GCN5 N-acetyltransferase from Streptomyces: nanobody substitutions, one mutant at a time

The target is the N-acetyltransferase GCN5 from Streptomyces, possibly a single domain of it.

Target sequence: MIIEPRTVAPGVVLRLATLDDAAGLARAYSENRDHLRPWEPHRAPEFFTAEGQTARLGELTALRREGRMVPWVLDDEREGIVGIVNLSNIVRGAFQSGSLGYWVAARRAGRGLATAAVTAVCRAAADDLGMHRVEAGTVIANAASQRVLEKCGFERFGTARNYLHIDGAWRDHYLFQRILHDREPR

Starting nanobody, numbered sequentially along the chain shown: QVQLVETGGGLVQAGGSLRLSCAASGNISSRSRMGWYRQAPGKQRELVAAIYSGGYIKYADSVQGRFTISRDNAKNAVYLQMNSLTPEDTAVYFCNALRIDLNPYGEWKNYWGQGTQVTVSS

Backbone model:
């Protein structure tokens, strides 16, 4: 299965993550730790190291080869990694769905990059992966993420009380989905 | 509980070879990253070689081409073949395993062996 890189903003390419991205991801996560803290679950200290990211990328690459996961990076020609988009928990059969997670660097927030990246991944999910549906959850307080999902054609379908432990508490989430196409499962 | 036990250290002449073995007891996933670190007197512990999930291997520049890491998942073991040894390779060598979990709040655990002495005489 071939997933081609895509320009999603001037100088920014959405492409598959590789093991060579370990140092860049460790740096990007470390630099954006405070920006992400209200919206993401706790991470072990090793997560923020190049060695930890190498180990993590090894697992993600194995899952991608199994068709269960697709990890992307947003690669800026000048700044390096400025964000990520992941499709995870991909299940086929009658479900043909996966879960979307994403973030963009604090310096790039509010400039349309997340919307462009999520749009490109949904297109890849439909056209390259043959997926029927993508879902996403976001903390109720995260209005920016909700707006990105709405702009990308996602519809809210539920509220999950105490869904994930984030920043010291169990957080309520809105649940969103986007139906990509109505073709029969393949 | 996970334990890592190193064997194969000892005294060897410069230019010689040694093979280190590390046997893991307990619940170590075959997908864990395993590797070898070393610590010379007065120096910080440094990575020598690691083997990752999916088969990717990393070596320190100072040992590239001389050392070979390998893994036997059936025996829950990792090995370090050390060739063309020099006195600068003298150190305590530690086996290490990093178990990761992709789930948020999943437990990432670092396990260390007690170390085995390698001494390379001129």

Every structure and every effect described here was computed by a structure prediction model, with effects read from its score for the interface, and nothing has been confirmed by experiment.

1. The first mutant carried Gly106Glu, a substitution in CDR3 of the binder. It was a better predicted binder than the starting sequence. Gly106 has no side chain and had made no steady contact with the target. In the model, Glu106 formed salt bridges with two target arginines, Arg43 and Arg56, and also packed against Arg56. Placing a negative charge beside two positive ones is a likely reason for the gain. Other contacts shifted too: the binder's Asn110 picked up a hydrogen bond to target Glu46, while Ser53 lost its hydrogen bond to Glu59 and Ile100 lost its packing there. Binder Arg33 moved from packing on Glu51 to packing on Ala55. Gly106Glu was carried forward, so this mutant became the parent sequence.

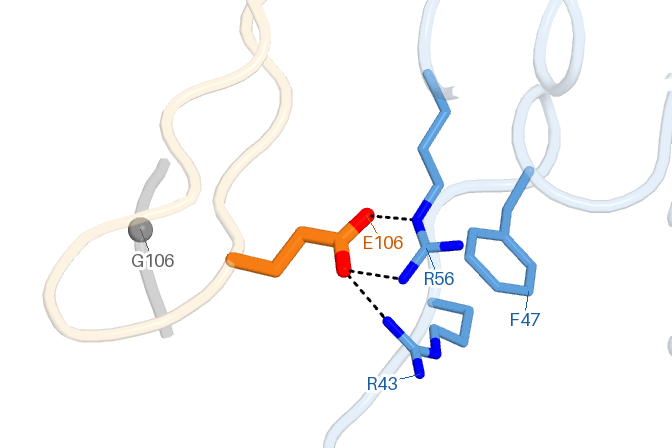
Gly106Glu in close-up, with the old side chain in gray, the new one in orange and target residues Arg43, Phe47 and Arg56 in blue. In every panel, a dashed line is a polar contact in that particular model; the discussion ignores those that don't recur across predictions.

2. Next came Asn110Thr, near the end of CDR3. Computed binding went down, so the parent sequence stayed as it was. Asn110 had been hydrogen-bonded to target Glu46, a contact that appeared with the previous substitution. Thr110 made no steady contact with the target. Threonine is also polar, but its side chain is shorter and has no amide group, and the lost hydrogen bond probably accounts for the drop.

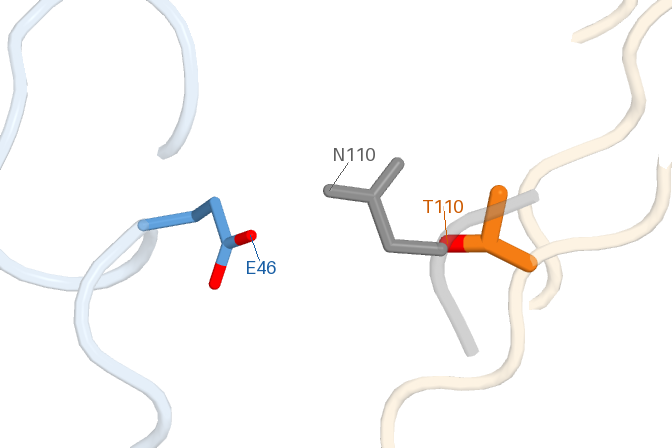
Asn110Thr in close-up, with target residue Glu46.

3. Tyr105Val exchanged a large aromatic CDR3 side chain for a small aliphatic one. Computed binding was essentially unchanged, and the parent sequence was kept. Tyr105 had packed on target Leu164, and Val105 made no steady contact at all. A contact was therefore lost at no visible cost, which suggests that the packing on Leu164 added little to the prediction in this parent.

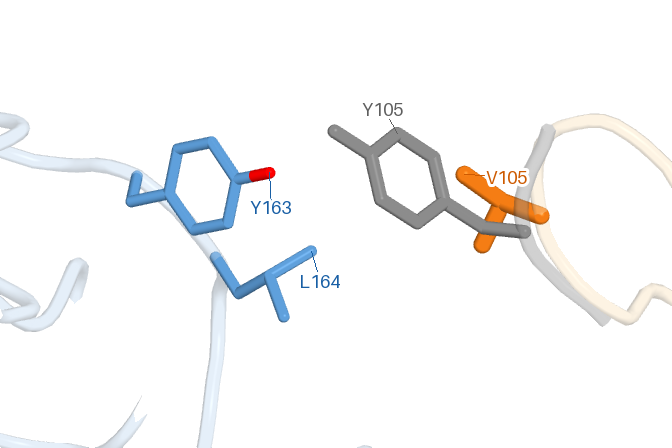
Tyr105Val in close-up, with target residues Tyr163 and Leu164.

4. Ile100Tyr put an aromatic ring at a CDR3 position that had held a branched aliphatic side chain. This was a far poorer predicted binder, and the substitution was dropped. In the parent sequence, Ile100 packed on target Ala55 and Arg56, on one of the target's helices. With Tyr100 the model no longer settled on a placement it could trust, so the new contacts can't be read. Tyrosine is considerably larger than isoleucine, and the extra bulk may not fit against this part of the helix.

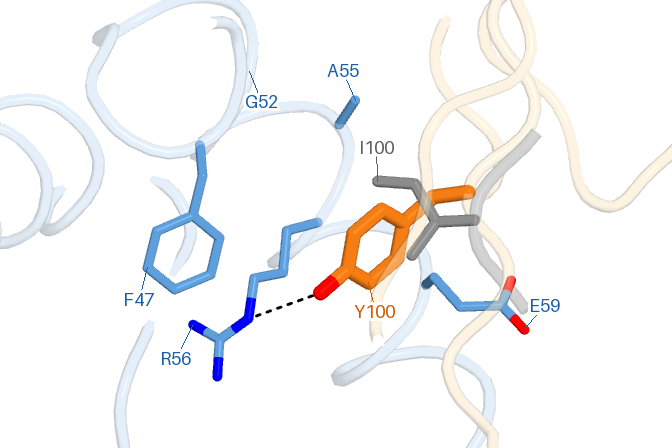
Ile100Tyr in close-up, with target residues Phe47, Gly52, Ala55, Arg56 and Glu59.

5. Ile100Glu tested a negative charge at the same position. Computed binding again fell by a large margin, leaving the parent sequence in place. The contacts at stake were the same, the packing of Ile100 on Ala55 and Arg56, and once more the model gave no dependable pose. Arg56 might look like a natural partner for a glutamate, but any such pairing did not rescue the prediction. A plausible reading is that a charged side chain is a poor substitute for a greasy one beside Ala55.

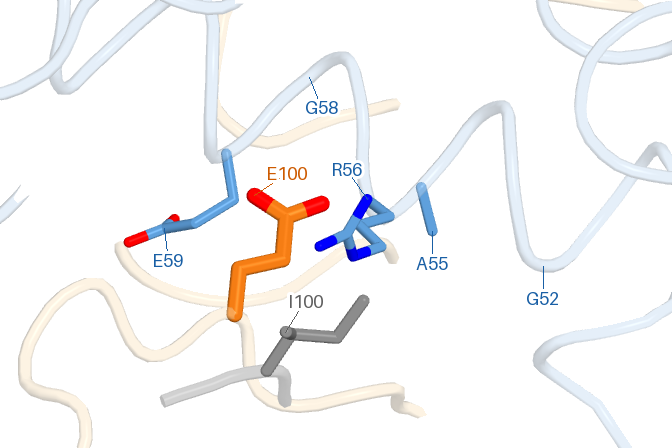
Ile100Glu in close-up, with the mutant laid onto the earlier pose and target residues Gly52, Ala55, Arg56, Gly58 and Glu59.

6. Asn103Glu changed a neutral polar residue in CDR3 to an acidic one. The mutant was a better predicted binder. Asn103 had made only marginal contact with target Asn89. Glu103 formed a salt bridge with target Arg68 and packed on both Arg68 and Leu63. The new pairing of opposite charges probably explains the improvement. Nearby, the binder's Leu102 gained packing on target Met69, whereas Arg33 lost its packing on Ala55 and Tyr56 lost its packing on Leu19. Asn103Glu joined Gly106Glu in the parent sequence.

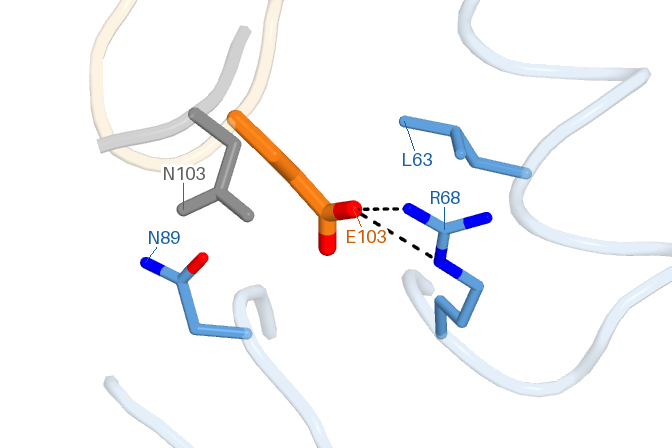
Asn103Glu in close-up, with target residues Leu63, Arg68 and Asn89.

7. Tyr52Ser cut a CDR2 tyrosine down to a small polar residue. It was a far poorer predicted binder and was not kept. In the parent sequence, Tyr52 packed on target Thr54 and Ala55, next to the spot where Ile100 sits. The model found no reliable placement for the mutant. Serine lacks the aromatic ring and most of the bulk, so it probably could not replace that packing.

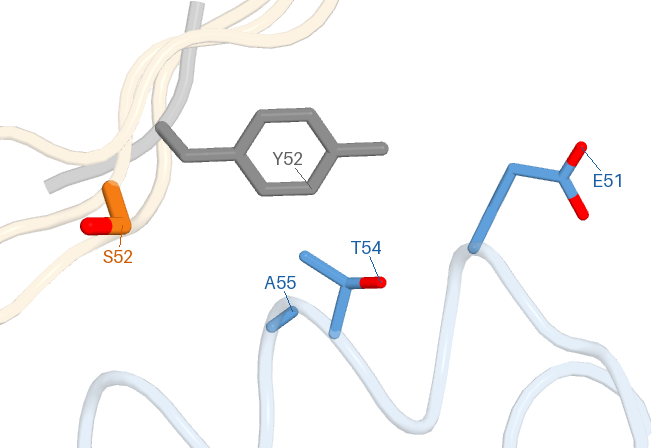
Tyr52Ser in close-up, with target residues Glu51, Thr54 and Ala55.

8. Tyr52Lys kept a long side chain at that CDR2 position but exchanged the ring for a flexible, positively charged chain. Computed binding dropped sharply, and the parent sequence stood. The packing on Thr54 and Ala55 was again what the substitution put at risk, and again no trustworthy pose came back. Target Glu51 lies close by, yet a positive charge did not make up for the missing ring, which suggests that length and charge are not what this position needs.

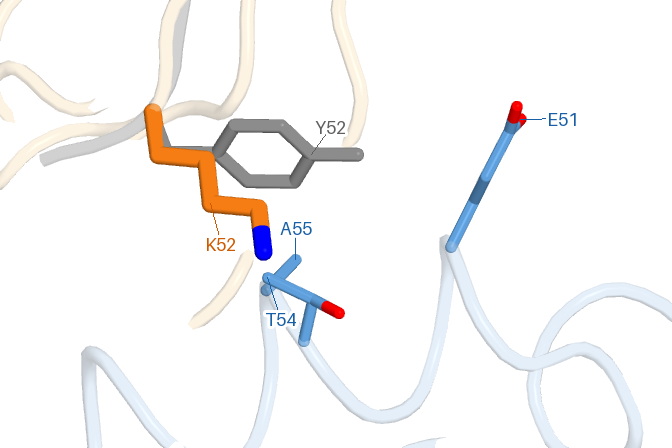
Tyr52Lys in close-up, with the mutant laid onto the earlier pose and target residues Glu51, Thr54 and Ala55.

9. Tyr52Gly removed the side chain altogether. This mutant, too, was a much poorer predicted binder than the parent sequence, which remained unchanged. With glycine there is nothing left to pack on Thr54 and Ala55, and the model could not place the binder with confidence. The loss of the side chain is the simplest explanation, though glycine also makes the loop more flexible.

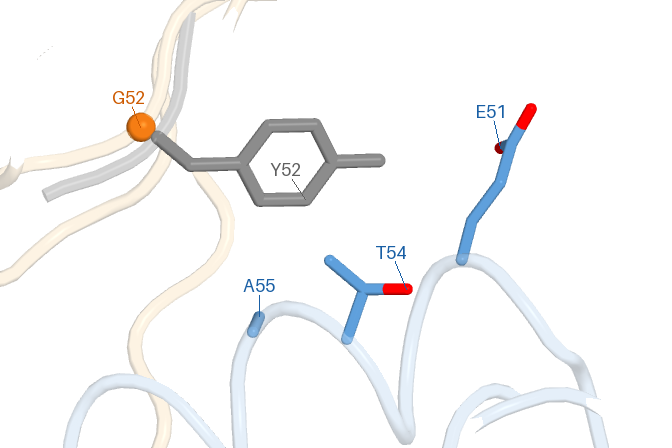
Tyr52Gly in close-up, with the mutant laid onto the earlier pose and target residues Glu51, Thr54 and Ala55.

10. Glu103Trp replaced the recently introduced acid in CDR3 with a large aromatic residue. Computed binding went down, and Glu103 was retained. The parent's salt bridge with target Arg68 disappeared, as did the packing on Arg68 and Leu63. Trp103 packed on target Asn89 and hydrogen-bonded to it instead, but the backbone hydrogen bond from binder Pro104 to Asn89 was lost, along with Leu102's packing on Met69. Binder Arg31 also ended up near Arg68, like charge near like charge. Tryptophan did touch the target, but it probably could not make up for the lost charge pairing.

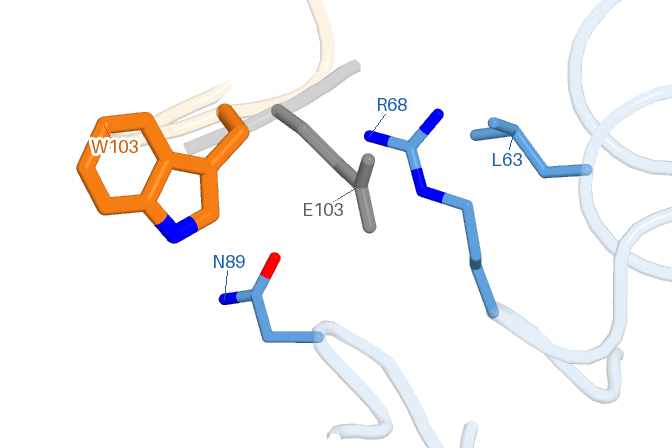
Glu103Trp in close-up, with target residues Leu63, Arg68 and Asn89.

11. Trp108Asn exchanged a large CDR3 aromatic for a small polar residue. It was a far poorer predicted binder, so Trp108 stayed. In the parent sequence, Trp108 packed on five target residues: Ala44, Glu46, Phe47, Gly52 and Arg56. Asn108 kept only Ala44. Elsewhere, Tyr52 gained a hydrogen bond to Glu51 and Ser53 gained packing on Glu59, but Ile100 lost its packing on Ala55. Losing so broad an aromatic surface is the likely main cause.

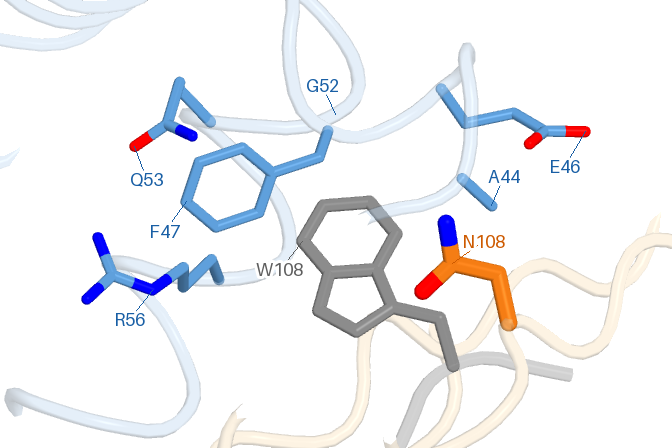
Trp108Asn in close-up, with target residues Ala44, Glu46, Phe47, Gly52, Gln53 and Arg56.

12. Ile100Leu was a conservative substitution, since the two side chains have the same atoms arranged with a different branching. Even so, computed binding fell by a large margin, and Ile100 was kept. Leu100 still packed on target Arg56 and gained packing on Glu59, but it lost Ala55. The side chain of Glu103 gained a hydrogen bond to the backbone of Asn89, while Leu102 lost Met69. These modest changes do not fully explain so large a drop. The shape of the side chain next to Ala55 may matter, but that is a tentative reading.

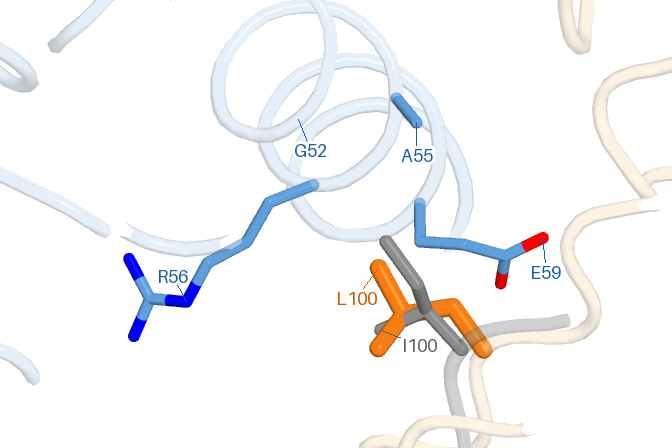
Ile100Leu in close-up, with target residues Gly52, Ala55, Arg56 and Glu59.

13. Pro104Val replaced a rigid CDR3 proline with a more flexible aliphatic residue. The mutant was a poorer predicted binder, and the parent sequence did not change. The backbone of Pro104 had been hydrogen-bonded to target Asn89, whereas Val104 made no steady contact. Its neighbors were affected as well: Leu102 lost its packing on Met69 and Glu103 its packing on Arg68. Proline restricts the backbone, so the substitution may have loosened the loop that holds these contacts.

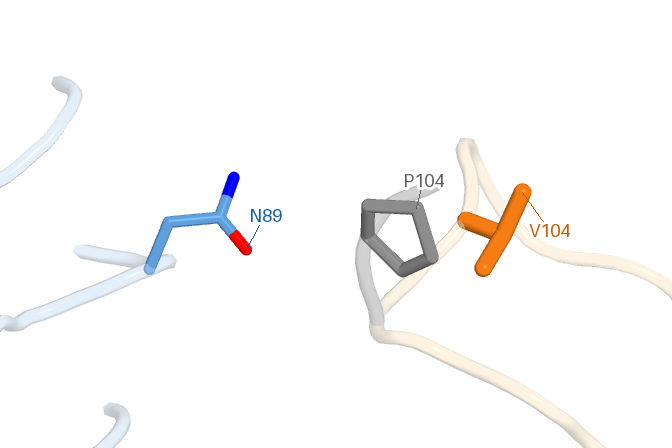
Pro104Val in close-up, with target residue Asn89.

14. Arg33His, in CDR1, replaced a long, positively charged side chain with a shorter aromatic one. It was a better predicted binder. In the parent sequence, Arg33 had only slight contact with target Glu51 and Ala55. His33 packed on Ala55 and Glu59 and hydrogen-bonded to Glu59. Binder Leu47, a framework residue, gained packing on Glu51. There were losses too: Arg31 no longer packed on Glu59, Lys58 lost a salt bridge with Glu51, and Leu102 lost Met69. The closer fit of His33 probably outweighed them. Arg33His was added to Gly106Glu and Asn103Glu in the parent sequence.

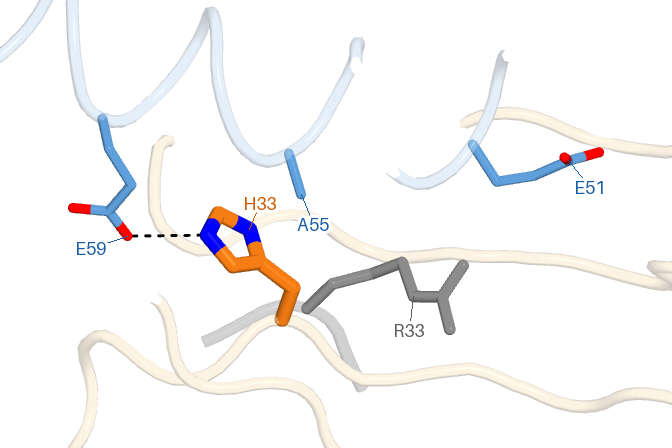
Arg33His in close-up, with target residues Glu51, Ala55 and Glu59.

15. Leu102Asn put a polar amide in place of a greasy CDR3 side chain. Computed binding fell steeply, and Leu102 was kept. Leu102 had packed on target Glu59, Leu60 and Leu63, and Asn102 made no steady contact with any of them. The damage spread to the neighbors, as Glu103 lost its salt bridge with Arg68 and Glu106 its packing on Arg56. Asparagine is poorly suited to covering leucines, which is the likeliest origin of the drop.

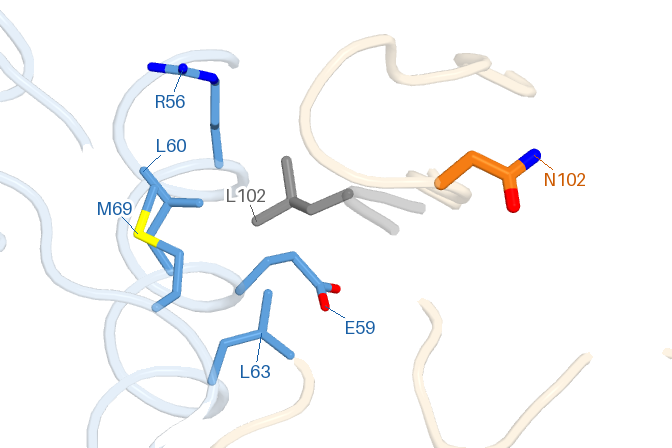
Leu102Asn in close-up, with target residues Arg56, Glu59, Leu60, Leu63 and Met69.

The best design overall was therefore the Arg33His mutant, which carries Gly106Glu, Asn103Glu and Arg33His together. It is a far better predicted binder than the starting sequence, and its modelled interface is confident.

Final sequence: QVQLVETGGGLVQAGGSLRLSCAASGNISSRSHMGWYRQAPGKQRELVAAIYSGGYIKYADSVQGRFTISRDNAKNAVYLQMNSLTPEDTAVYFCNALRIDLEPYEEWKNYWGQGTQVTVSS

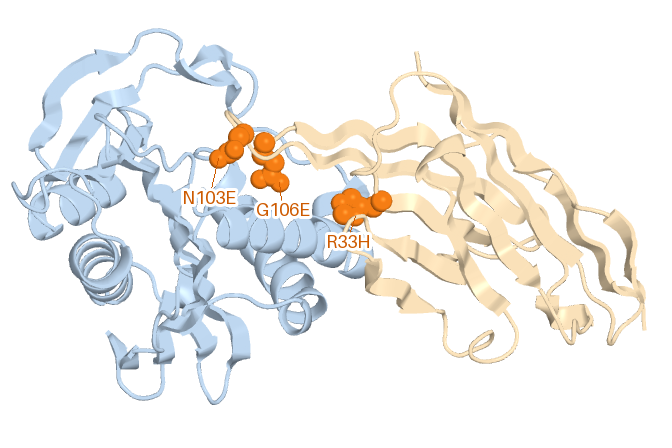
The whole final complex, with the target in pale blue, the binder in pale orange and the side chains that differ from the start shown as orange spheres.

What does this target want from a binder? The predictions favor a greasy and aromatic core with charges placed around it. At position 52 they favor tyrosine, packed on Thr54 and Ala55: serine, lysine and glycine all failed badly there. At 100 they favor isoleucine, and tyrosine, glutamate and even leucine cost a great deal. Leucine at 102, over Leu60 and Leu63, and tryptophan at 108, over Phe47 and its neighbors, each had only one replacement tested, a polar asparagine, and it was heavily penalized both times.

Around that core, acidic side chains suit the target's arginines: Glu106 for Arg43 and Arg56, and Glu103 for Arg68. At 103, contact alone was not enough, since tryptophan touched the target and still scored worse than glutamate. Histidine at 33 was favored over arginine, next to Ala55 and Glu59. Asparagine at 110 and proline at 104 are worth keeping, though each was tested against only one alternative. Position 105 looks more tolerant, because valine did as well as tyrosine, but that was seen before the later substitutions were in place.

The main things to avoid are polar or charged replacements in the core, and the assumption that a similar side chain will be accepted at position 100.